# Substitutions in a nanobody directed at a PadR family regulator

The target was a bacterial PadR family transcriptional regulator.

Target sequence: MRQKLPMRFRILHFFTEVEEASVYEVLKGLKKEYGSEKFFKKDLMIEDLLSMKENGLIDSKRLELVNDELNVYYSINEDGKNLLKKYLPKAWKS

Starting nanobody, numbered sequentially rather than by an antibody scheme: QVQLVESGGGMVQPGGSLRLSCAASGFTFSNYFMSWVRRAPGKGPEWVSTILDGGDSGSYADSVKGRFTISRDNAKNTLYLQMNSLKPEDTALYYCARWAQRSSRRTFDHWGQGTQVTVSS

Predicted complex (target, then binder):
């Protein structure tokens, strides 16, 4: 069984497993791995995703408005993939 | 200091066109989703359109779909709204608005003073 990644690094890695995701897909997809951690919260996850976008690791692809709520969908870009290749532990590389 | 300055409004006949501009300063414009919001006489604010930070995807209220086009030039820190086939119902004060992106709700943290659009025969 692979060692647990730092949560922010696993979030970036999660985007290699899907074509696109919003904060809700990330929360749902990582709940079993990180759901008990004190920083596993929607508002903090929104901040983490925005930071990854601002640092050029993921791109905003589309938005969806549901009941006056903004859902932004992101996808990983080549810079994000390259960062994973450089720093991802061998147990996580496929 | 965040500043948003709208321009390009005016008086136009029904069926006419206008192009609104919004000059942005005091923040990294290319990091923000941006919107146009309008306020008609005697009414509350109505969302018109939103554009993602890269400029490649926009969303529109049903009342303006097919007639209005949102765009941006990140090199010039400018947001645009091309308004075609204007109707009297489009008469409003138009605001350029910056999303409060740290919230999951449709919330704006800054907007300008607006530019007036008047459509009448």
């Amino acid at each position: 069984m692979r060692q647990k990644l730092p949560m922010r690094f696993r979030i970036l890695h999660f985007f290699t497993e899907v074509e696109e995701a919003s904060v809700y897909e990330v929360l749902k997809g990582l709940k079993k791995e990180y759901g008990s951690e004190k920083f596993f919260k929607k508002d903090l996850m929104i901040e983490d995703l925005l930071s990854m976008k601002e640092n050029g690791l993921i791109d905003s692809k589309r938005l969806e408005l549901v009941n006056d709520e903004l859902n932004v969908y992101y996808s990983i870009n080549e810079d994000g993939k390259n960062l994973l290749k450089k720093y991802l532990p061998k147990a996580w590389k496929s | 200091q965040v500043q948003l300055v709208e321009s390009g409004g005016g008086m136009v006949q029904p069926g006419g066109s206008l192009r609104l501009s919004c000059a942005a300063s005091g923040f990294t414009f290319s990091n923000y989703f941006m919107s146009w919001v309008r306020r008609a006489p005697g009414k509350g604010p109505e969302w018109v359109s939103t554009i993602l930070d890269g400029g490649d995807s926009g969303s529109y209220a049903d009342s303006v779909k097919g007639r209005f086009t949102i765009s941006r030039d990140n090199a010039k820190n400018t947001l645009y709204l091309q308004m075609n086939s204007l109707k009297p119902e489009d008469t409003a004060l138009y605001y350029c608005a910056r999303w409060a992106q740290r919230s999951s709700r449709r919330t704006f943290d800054h907007w300008g003073q607006g530019t007036q659009v008047t459509v009448s025969s």

All structures and binding effects were computed rather than measured, and may be mistaken.

## Round 1: Phe33→Leu/Asp53→Gly

Relative to the starting design, Phe33→Leu/Asp53→Gly was predicted to bind worse. In the binder's CDR1, Phe33 had rested against target Ser60, Leu70 and Val72, while Asp53 in CDR2 had formed a salt bridge with target Lys53 and a hydrogen bond to Ser60. The variant could not be placed reliably, so its contacts were unknown. The starting sequence remained the working design.

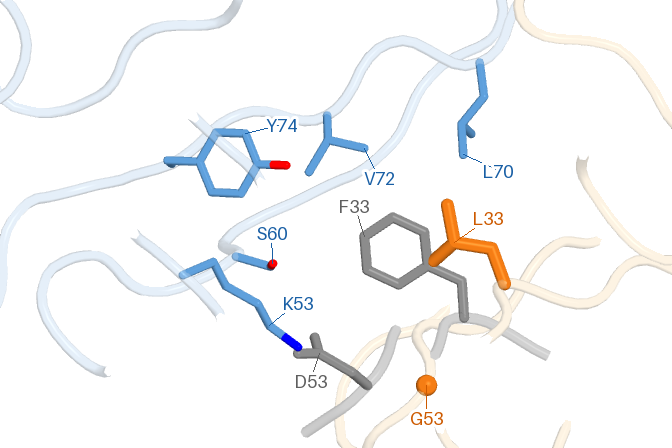
Phe33→Leu/Asp53→Gly near target Lys53, Ser60, Leu70 and Val72, with old side chains gray, new ones orange and target residues blue. Dashes in these pictures mark polar contacts in a single prediction; a bond that most other predictions lack is treated as absent in the text.

## Round 2: Gly54→Asn

Carrying Gly54→Asn, the binder was predicted to attach more firmly. Glycine at this CDR2 position had made no steady contact, whereas asparagine hydrogen-bonded to the backbone of target Ser60. This added link to a target strand probably outweighed the loss of packing between binder Phe33 and the same serine. The substitution was kept.

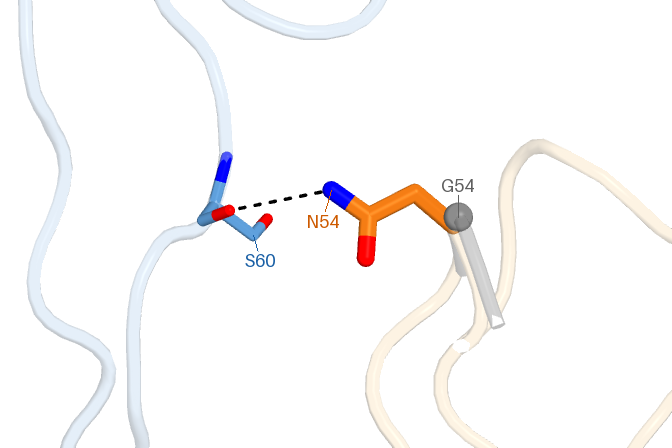
Gly54→Asn beside target Ser60.

## Round 3: Thr50→Ile/Gly58→Ala

Given Thr50→Ile/Gly58→Ala, the binder was expected to bind better. Its Thr50 had only grazed target Leu63 and Leu70, and isoleucine packed against both, while position 58 made no steady contact before or after. Elsewhere, binder Ser104 gained a backbone hydrogen bond with target Leu70. Either fuller hydrophobic packing or a stiffer CDR2 could have helped, and both substitutions were carried forward.

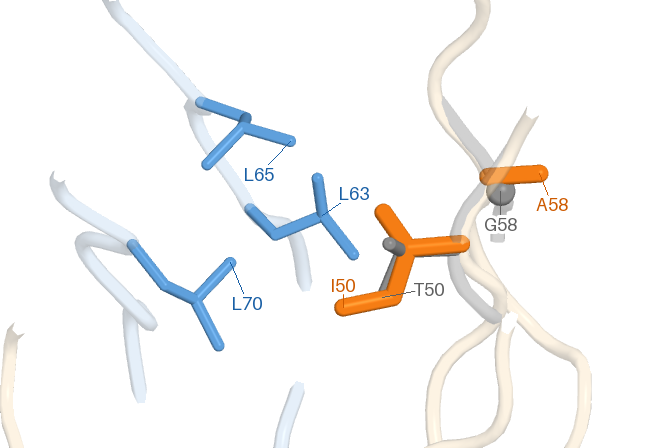
Thr50→Ile/Gly58→Ala with target Leu63, Leu65 and Leu70.

## Round 4: Asn31→Gln/Asp56→Asn

Against the working design, Asn31→Gln/Asp56→Asn gave better predicted binding. The longer Gln31 preserved a backbone hydrogen bond to target Lys53 and also reached Glu54, lying against it and bonding to its backbone. Binder Asp56 had merely brushed target Lys61, whereas Asn56 bonded to the backbone of Ser60. Either amide may have been responsible, and both were retained.

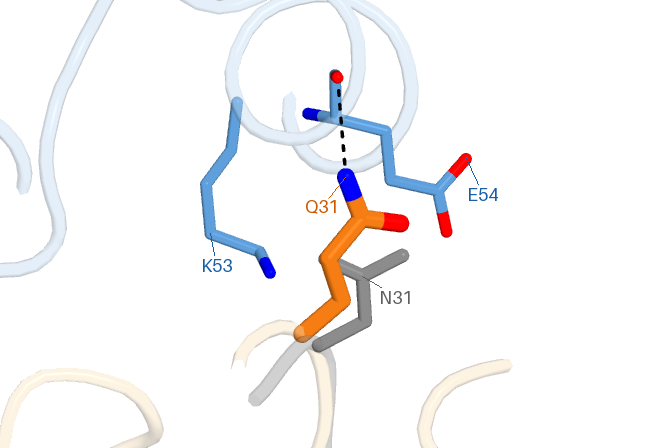
Asn31→Gln beside target Lys53 and Glu54.

## Round 5: Phe33→Ile

With Phe33→Ile, the binder was modelled as attaching less firmly. The phenyl ring had covered target Leu70 and Val72, but isoleucine made only glancing contact with Val72. Hydrophobicity alone appeared insufficient here, perhaps because a short, branched side chain could not span both residues. Phe33 was kept.

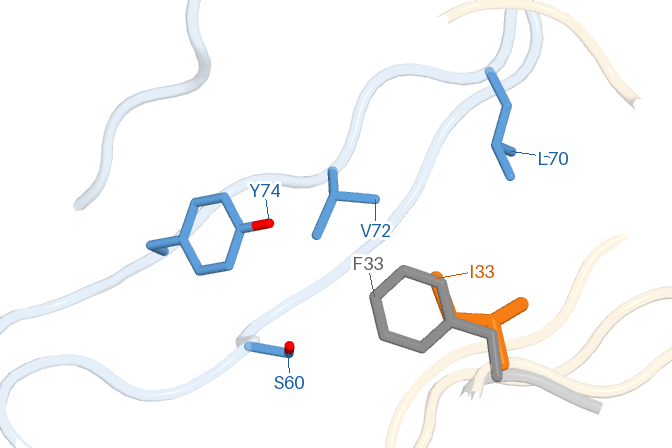
Phe33→Ile among target Ser60, Leu70, Val72 and Tyr74.

## Round 6: Gln31→Ile/Asp53→Ser

Once given Gln31→Ile/Asp53→Ser, the binder was expected to bind far worse. Ile31 kept the backbone bond to target Lys53 but lost both interactions with Glu54. Binder Ser53, short and uncharged, scarcely reached target Lys53 and Ser60, and binder Asn54 and Asn56 each lost a hydrogen bond to that serine. The weakening of this polar network plausibly explained the large drop, and the pair was discarded.

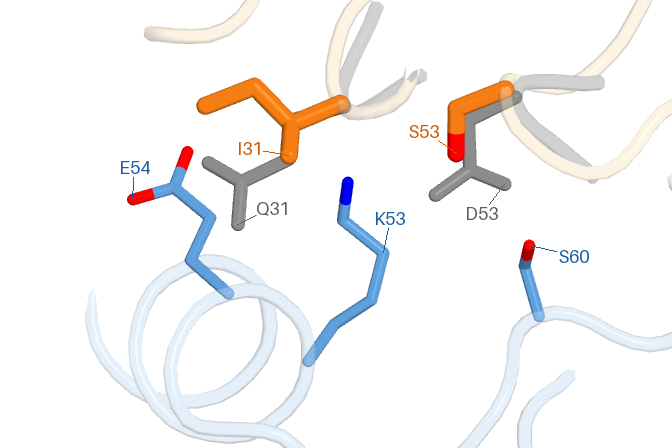
Gln31→Ile/Asp53→Ser with target Lys53, Glu54 and Ser60.

## Round 7: Asp53→Leu/Arg102→Lys

Compared with the working design, Asp53→Leu/Arg102→Lys was far worse in predicted binding. Binder Asp53 had paired with target Lys53, and Arg102 in CDR3 with Glu47 and Glu54 on a target helix. No dependable pose emerged. Leucine cannot form a salt bridge, and lysine may have bridged two carboxylates less well than arginine, but the effects were inseparable. Neither substitution was kept.

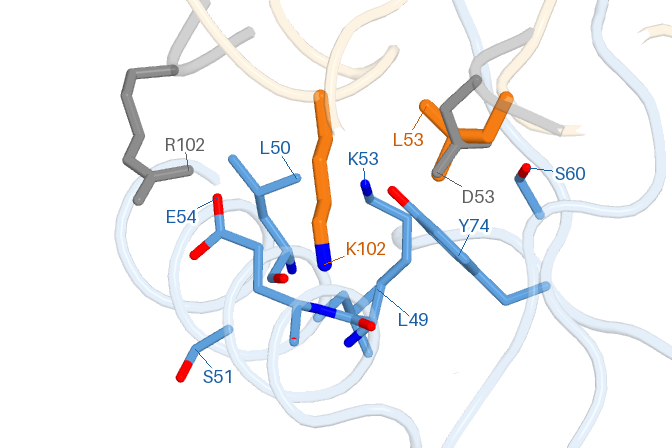
Asp53→Leu/Arg102→Lys laid onto the earlier design's pose, near target Leu50, Lys53, Glu54 and Ser60.

## Round 8: Phe33→Met

Carrying Phe33→Met, the binder was predicted to hold the target less firmly. Methionine still lay against target Leu70 and Val72, so its own contacts did not explain the result. Binder Gln31 and Asn54 each lost a hydrogen bond, however, suggesting that the rigid ring had helped to seat its neighbours. The working design was unchanged.

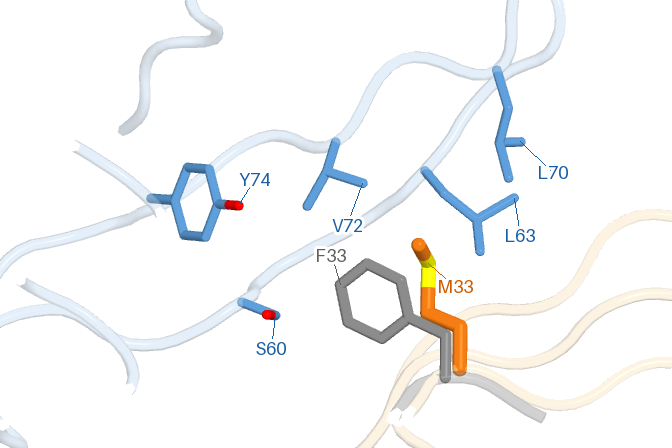
Phe33→Met among target Ser60, Leu63, Leu70 and Val72.

## Round 9: Asp53→Ser/Arg106→Glu

Given Asp53→Ser/Arg106→Glu, the binder was expected to bind much worse. Its Arg106 had held target Asp68 through a salt bridge and a backbone hydrogen bond. The variant had no trustworthy pose, but glutamate would presumably repel Asp68, while serine would forfeit the salt bridge to target Lys53. Both substitutions were dropped.

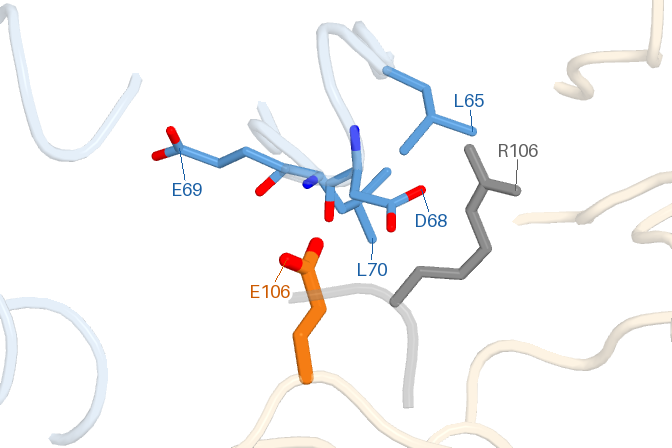
Arg106→Glu laid onto the earlier design's pose, near target Leu65, Asp68, Glu69 and Leu70.

## Round 10: Leu52→Met/Arg106→His

Relative to the working design, Leu52→Met/Arg106→His was computed to bind worse. Met52 lay along target Ser60 to Leu63, as leucine had. His106 kept the backbone bond with target Asp68 and touched Leu65, but made no salt bridge. The missing charge pair was a likely cause, although a cost from methionine could not be excluded. The pair was set aside.

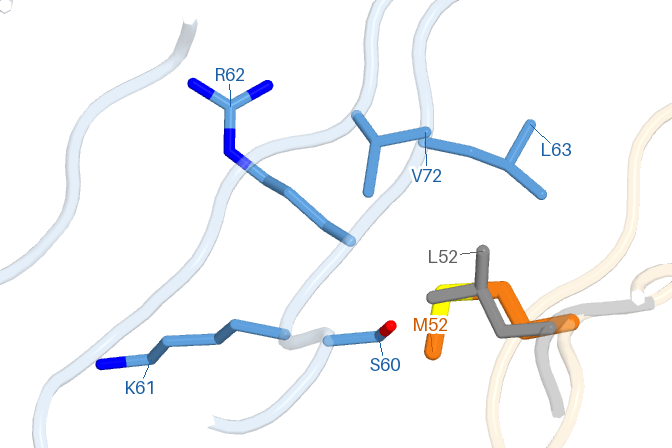
Leu52→Met along target Ser60, Lys61, Arg62 and Leu63.

## Round 11: Ser59→Met/Arg106→Gly

Bearing Ser59→Met/Arg106→Gly, the binder was predicted to attach less firmly. Its Ser59 had only skimmed target Leu63, and methionine extended over Leu63, Glu64 and Leu65. Gly106, however, gave up all contact with target Asp68, and binder Phe33, Trp47 and Ile50 each lost packing against a target leucine. The added surface apparently did not compensate, and neither change was adopted.

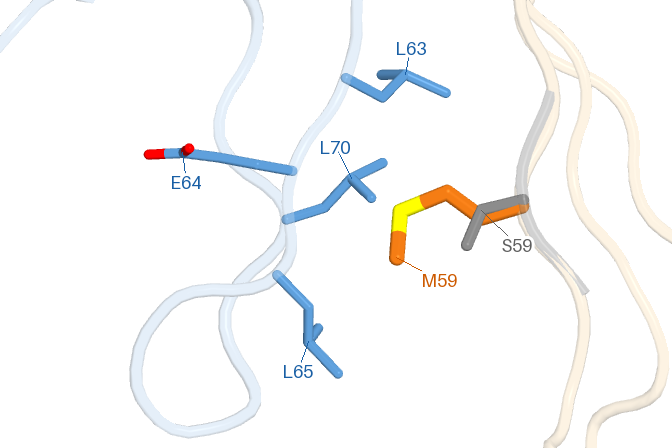
Ser59→Met beside target Leu63, Glu64 and Leu65.

## Round 12: Leu52→Tyr/Asn56→His

With Leu52→Tyr/Asn56→His, the binder was expected to bind far worse. Its Leu52 had fitted along the target strand from Ser60 to Leu63, and its Asn56 had bonded to that strand's backbone. The variant could not be positioned with confidence, so crowding by the larger rings remained a conjecture. The working design stood.

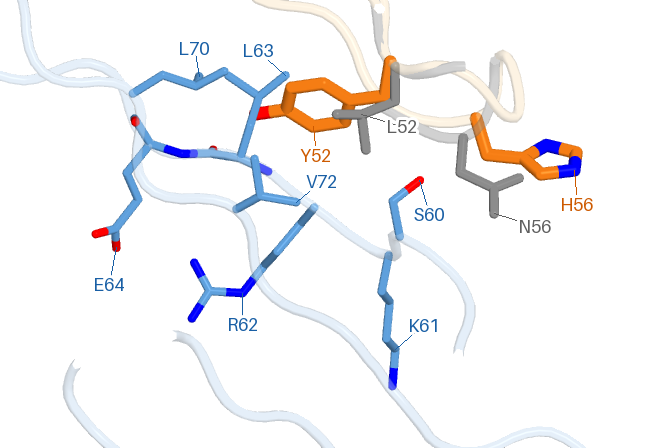
Leu52→Tyr/Asn56→His laid onto the earlier design's pose, along target Ser60 to Glu64.

## Round 13: Ile50→Thr/Ser104→Leu

Against the working design, Ile50→Thr/Ser104→Leu was predicted to bind better. Binder Ser104 had offered only a backbone hydrogen bond with target Leu70. Leucine kept this bond and also nestled against target Tyr24, Lys42, Ile46 and Glu69. The restored Thr50 contacted target Leu63 and Leu70 as isoleucine had, so the new CDR3 packing was the likelier source of the gain, though it was not tested alone. Both substitutions entered the working design.

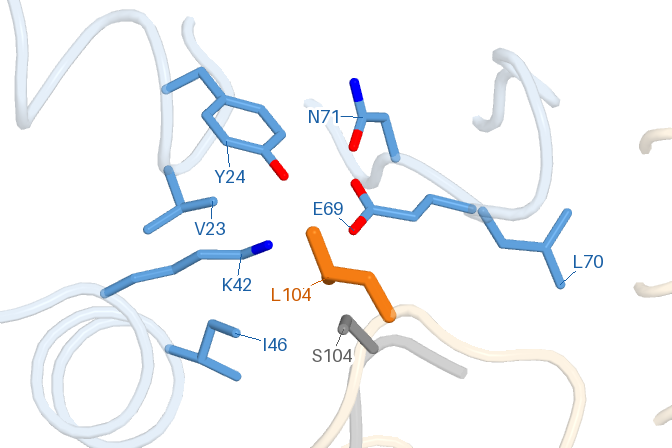
Ser104→Leu among target Tyr24, Lys42, Ile46, Glu69 and Leu70.

## Round 14: Leu52→Met/Arg102→Leu

Carrying Leu52→Met/Arg102→Leu, the binder was modelled as attaching far less firmly. Its Leu52 had lined target Ser60 to Leu63, and its Arg102 had formed a salt bridge with target Glu47. No reliable pose was obtained. Since Met52 had preserved the strand contacts in round 10, the lost charge seemed the stronger suspect, although that earlier variant had also fallen behind. Neither substitution was retained.

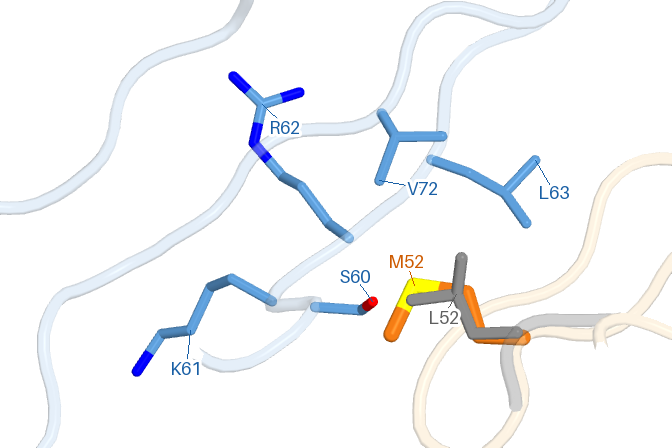
Leu52→Met with target Ser60 to Leu63 and Val72.

## Round 15: Ser59→Val/Leu104→Ile

Given Ser59→Val/Leu104→Ile, the binder was expected to bind worse. Val59 added target Glu64 to the existing contact with Leu63. Ile104 retained only target Ile46, losing Tyr24, Lys42, Glu69 and the backbone bond with Leu70. Isoleucine branches closer to the backbone than leucine does, which may have spoiled the fit despite their equal size. The pair was rejected.

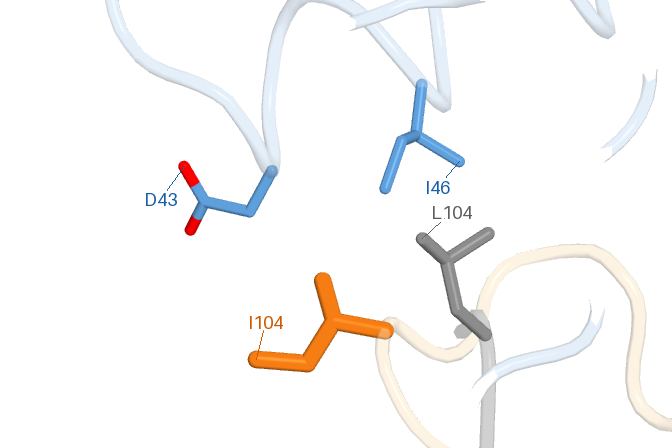
Leu104→Ile near target Asp43 and Ile46, with the old binder laid onto the new pose.

## Round 16: Phe33→His

Compared with the working design, Phe33→His gave far worse predicted binding. Phenylalanine had by then been lying against target Lys53, Ser60 and Val72, of which histidine kept only Val72. Binder Asp53 also lost its packing against target Lys53. A smaller, more polar ring seemed poorly suited to this partly hydrophobic site, and Phe33 stayed.

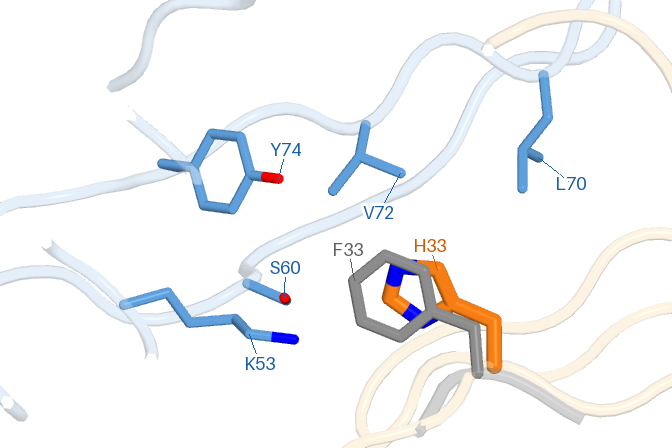
Phe33→His among target Lys53, Ser60, Leu70 and Val72.

## Round 17: Ser57→Phe

Bearing Ser57→Phe, the binder was predicted to attach less firmly. Serine had touched target Arg62 and hydrogen-bonded to the backbone of Leu63. Phenylalanine packed against both but had no hydroxyl to make the bond, and binder Trp47 and Thr50 lost contact with target Leu70. A small polar group probably suited this strand better than added bulk, and Ser57 was kept.

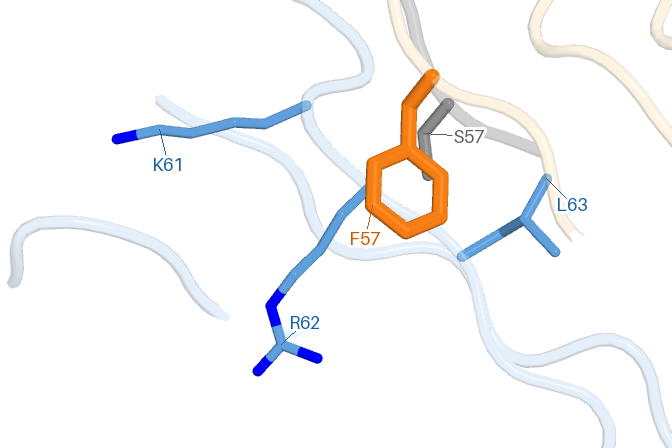
Ser57→Phe beside target Lys61, Arg62 and Leu63.

## Round 18: Asp53→Tyr/Arg102→Leu

Once given Asp53→Tyr/Arg102→Leu, the binder was expected to bind far worse. The substitutions removed the charges that had paired with target Lys53 and Glu47, respectively. The variant could not be placed reliably, but the loss of both salt bridges to the helix offered a reasonable explanation. Neither was carried forward.

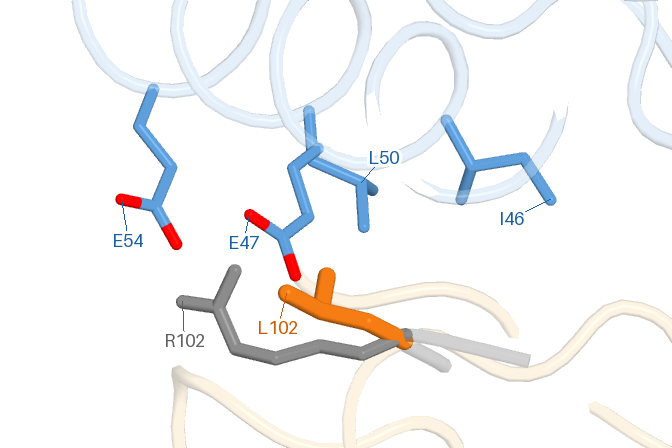
Arg102→Leu near target Ile46, Glu47, Leu50 and Glu54.

## Round 19: Thr50→Val/Asn56→Pro

Relative to the working design, Thr50→Val/Asn56→Pro was computed to bind far worse. Val50 kept contact with target Leu63 but lost Leu70. Binder Asn56 had by then only brushed target Lys61, and proline made no steady contact. These modest changes hardly explained so large a drop. Proline may have distorted CDR2, since binder Asn54 also lost a hydrogen bond to target Ser60. The pair was discarded.

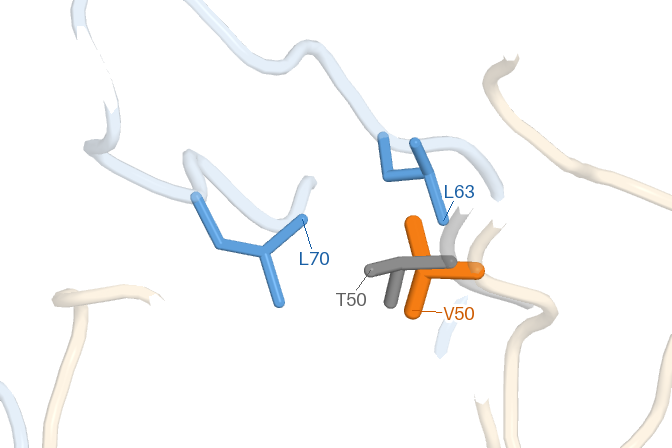
Thr50→Val beside target Leu63 and Leu70.

## The final design and the target's preferences

The best design overall came from round 13 and was predicted to bind far better than the start, with a confidently modelled interface. It carried Asn31→Gln/Gly54→Asn/Asp56→Asn/Gly58→Ala/Ser104→Leu, position 50 having returned to threonine.

Final sequence: QVQLVESGGGMVQPGGSLRLSCAASGFTFSQYFMSWVRRAPGKGPEWVSTILDNGNSASYADSVKGRFTISRDNAKNTLYLQMNSLKPEDTALYYCARWAQRSLRRTFDHWGQGTQVTVSS

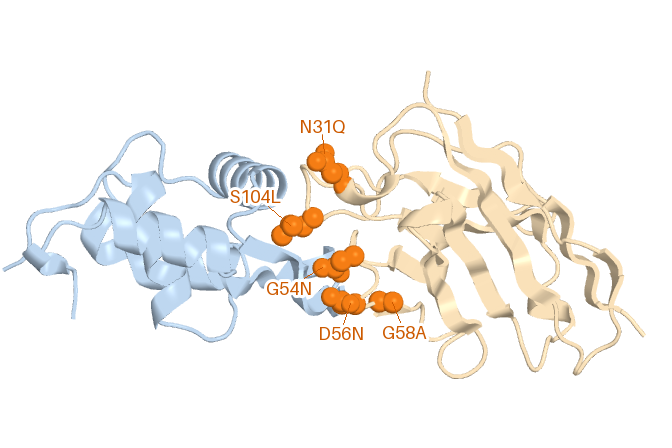
The final complex, with the target pale blue, the binder pale orange and side chains that differ from the start as orange spheres.

The predictions favored a binder that covered the target's strands with closely fitting hydrophobic side chains. Phenylalanine at position 33 outperformed isoleucine, methionine and histidine, each tested alone. Binder Trp47, Trp99 and either threonine or isoleucine at 50 shared the patch formed by target Leu63, Leu65, Leu70 and Val72. Leucine appeared preferable both at 52, along the strand, and at 104, where it reached target Tyr24 and Ile46.

Around this core, the predictions favored small hydrogen-bonding residues, notably Asn54 and Ser57, facing the backbone of target Ser60 and Leu63, with Gln31 and Asn56 supported as a pair. They also favored complementary charges: binder Asp53 opposite target Lys53, Arg102 opposite Glu47, and Arg106 opposite Asp68. Every variant that replaced one of these charged residues fared worse, although each carried a second substitution. On this computed evidence, the changes to avoid were removing those charges, placing rings at 52, 56 or 57, introducing proline at 56 or isoleucine at 104, and trading a salt bridge or the Ser57 hydrogen bond for extra hydrophobic contact.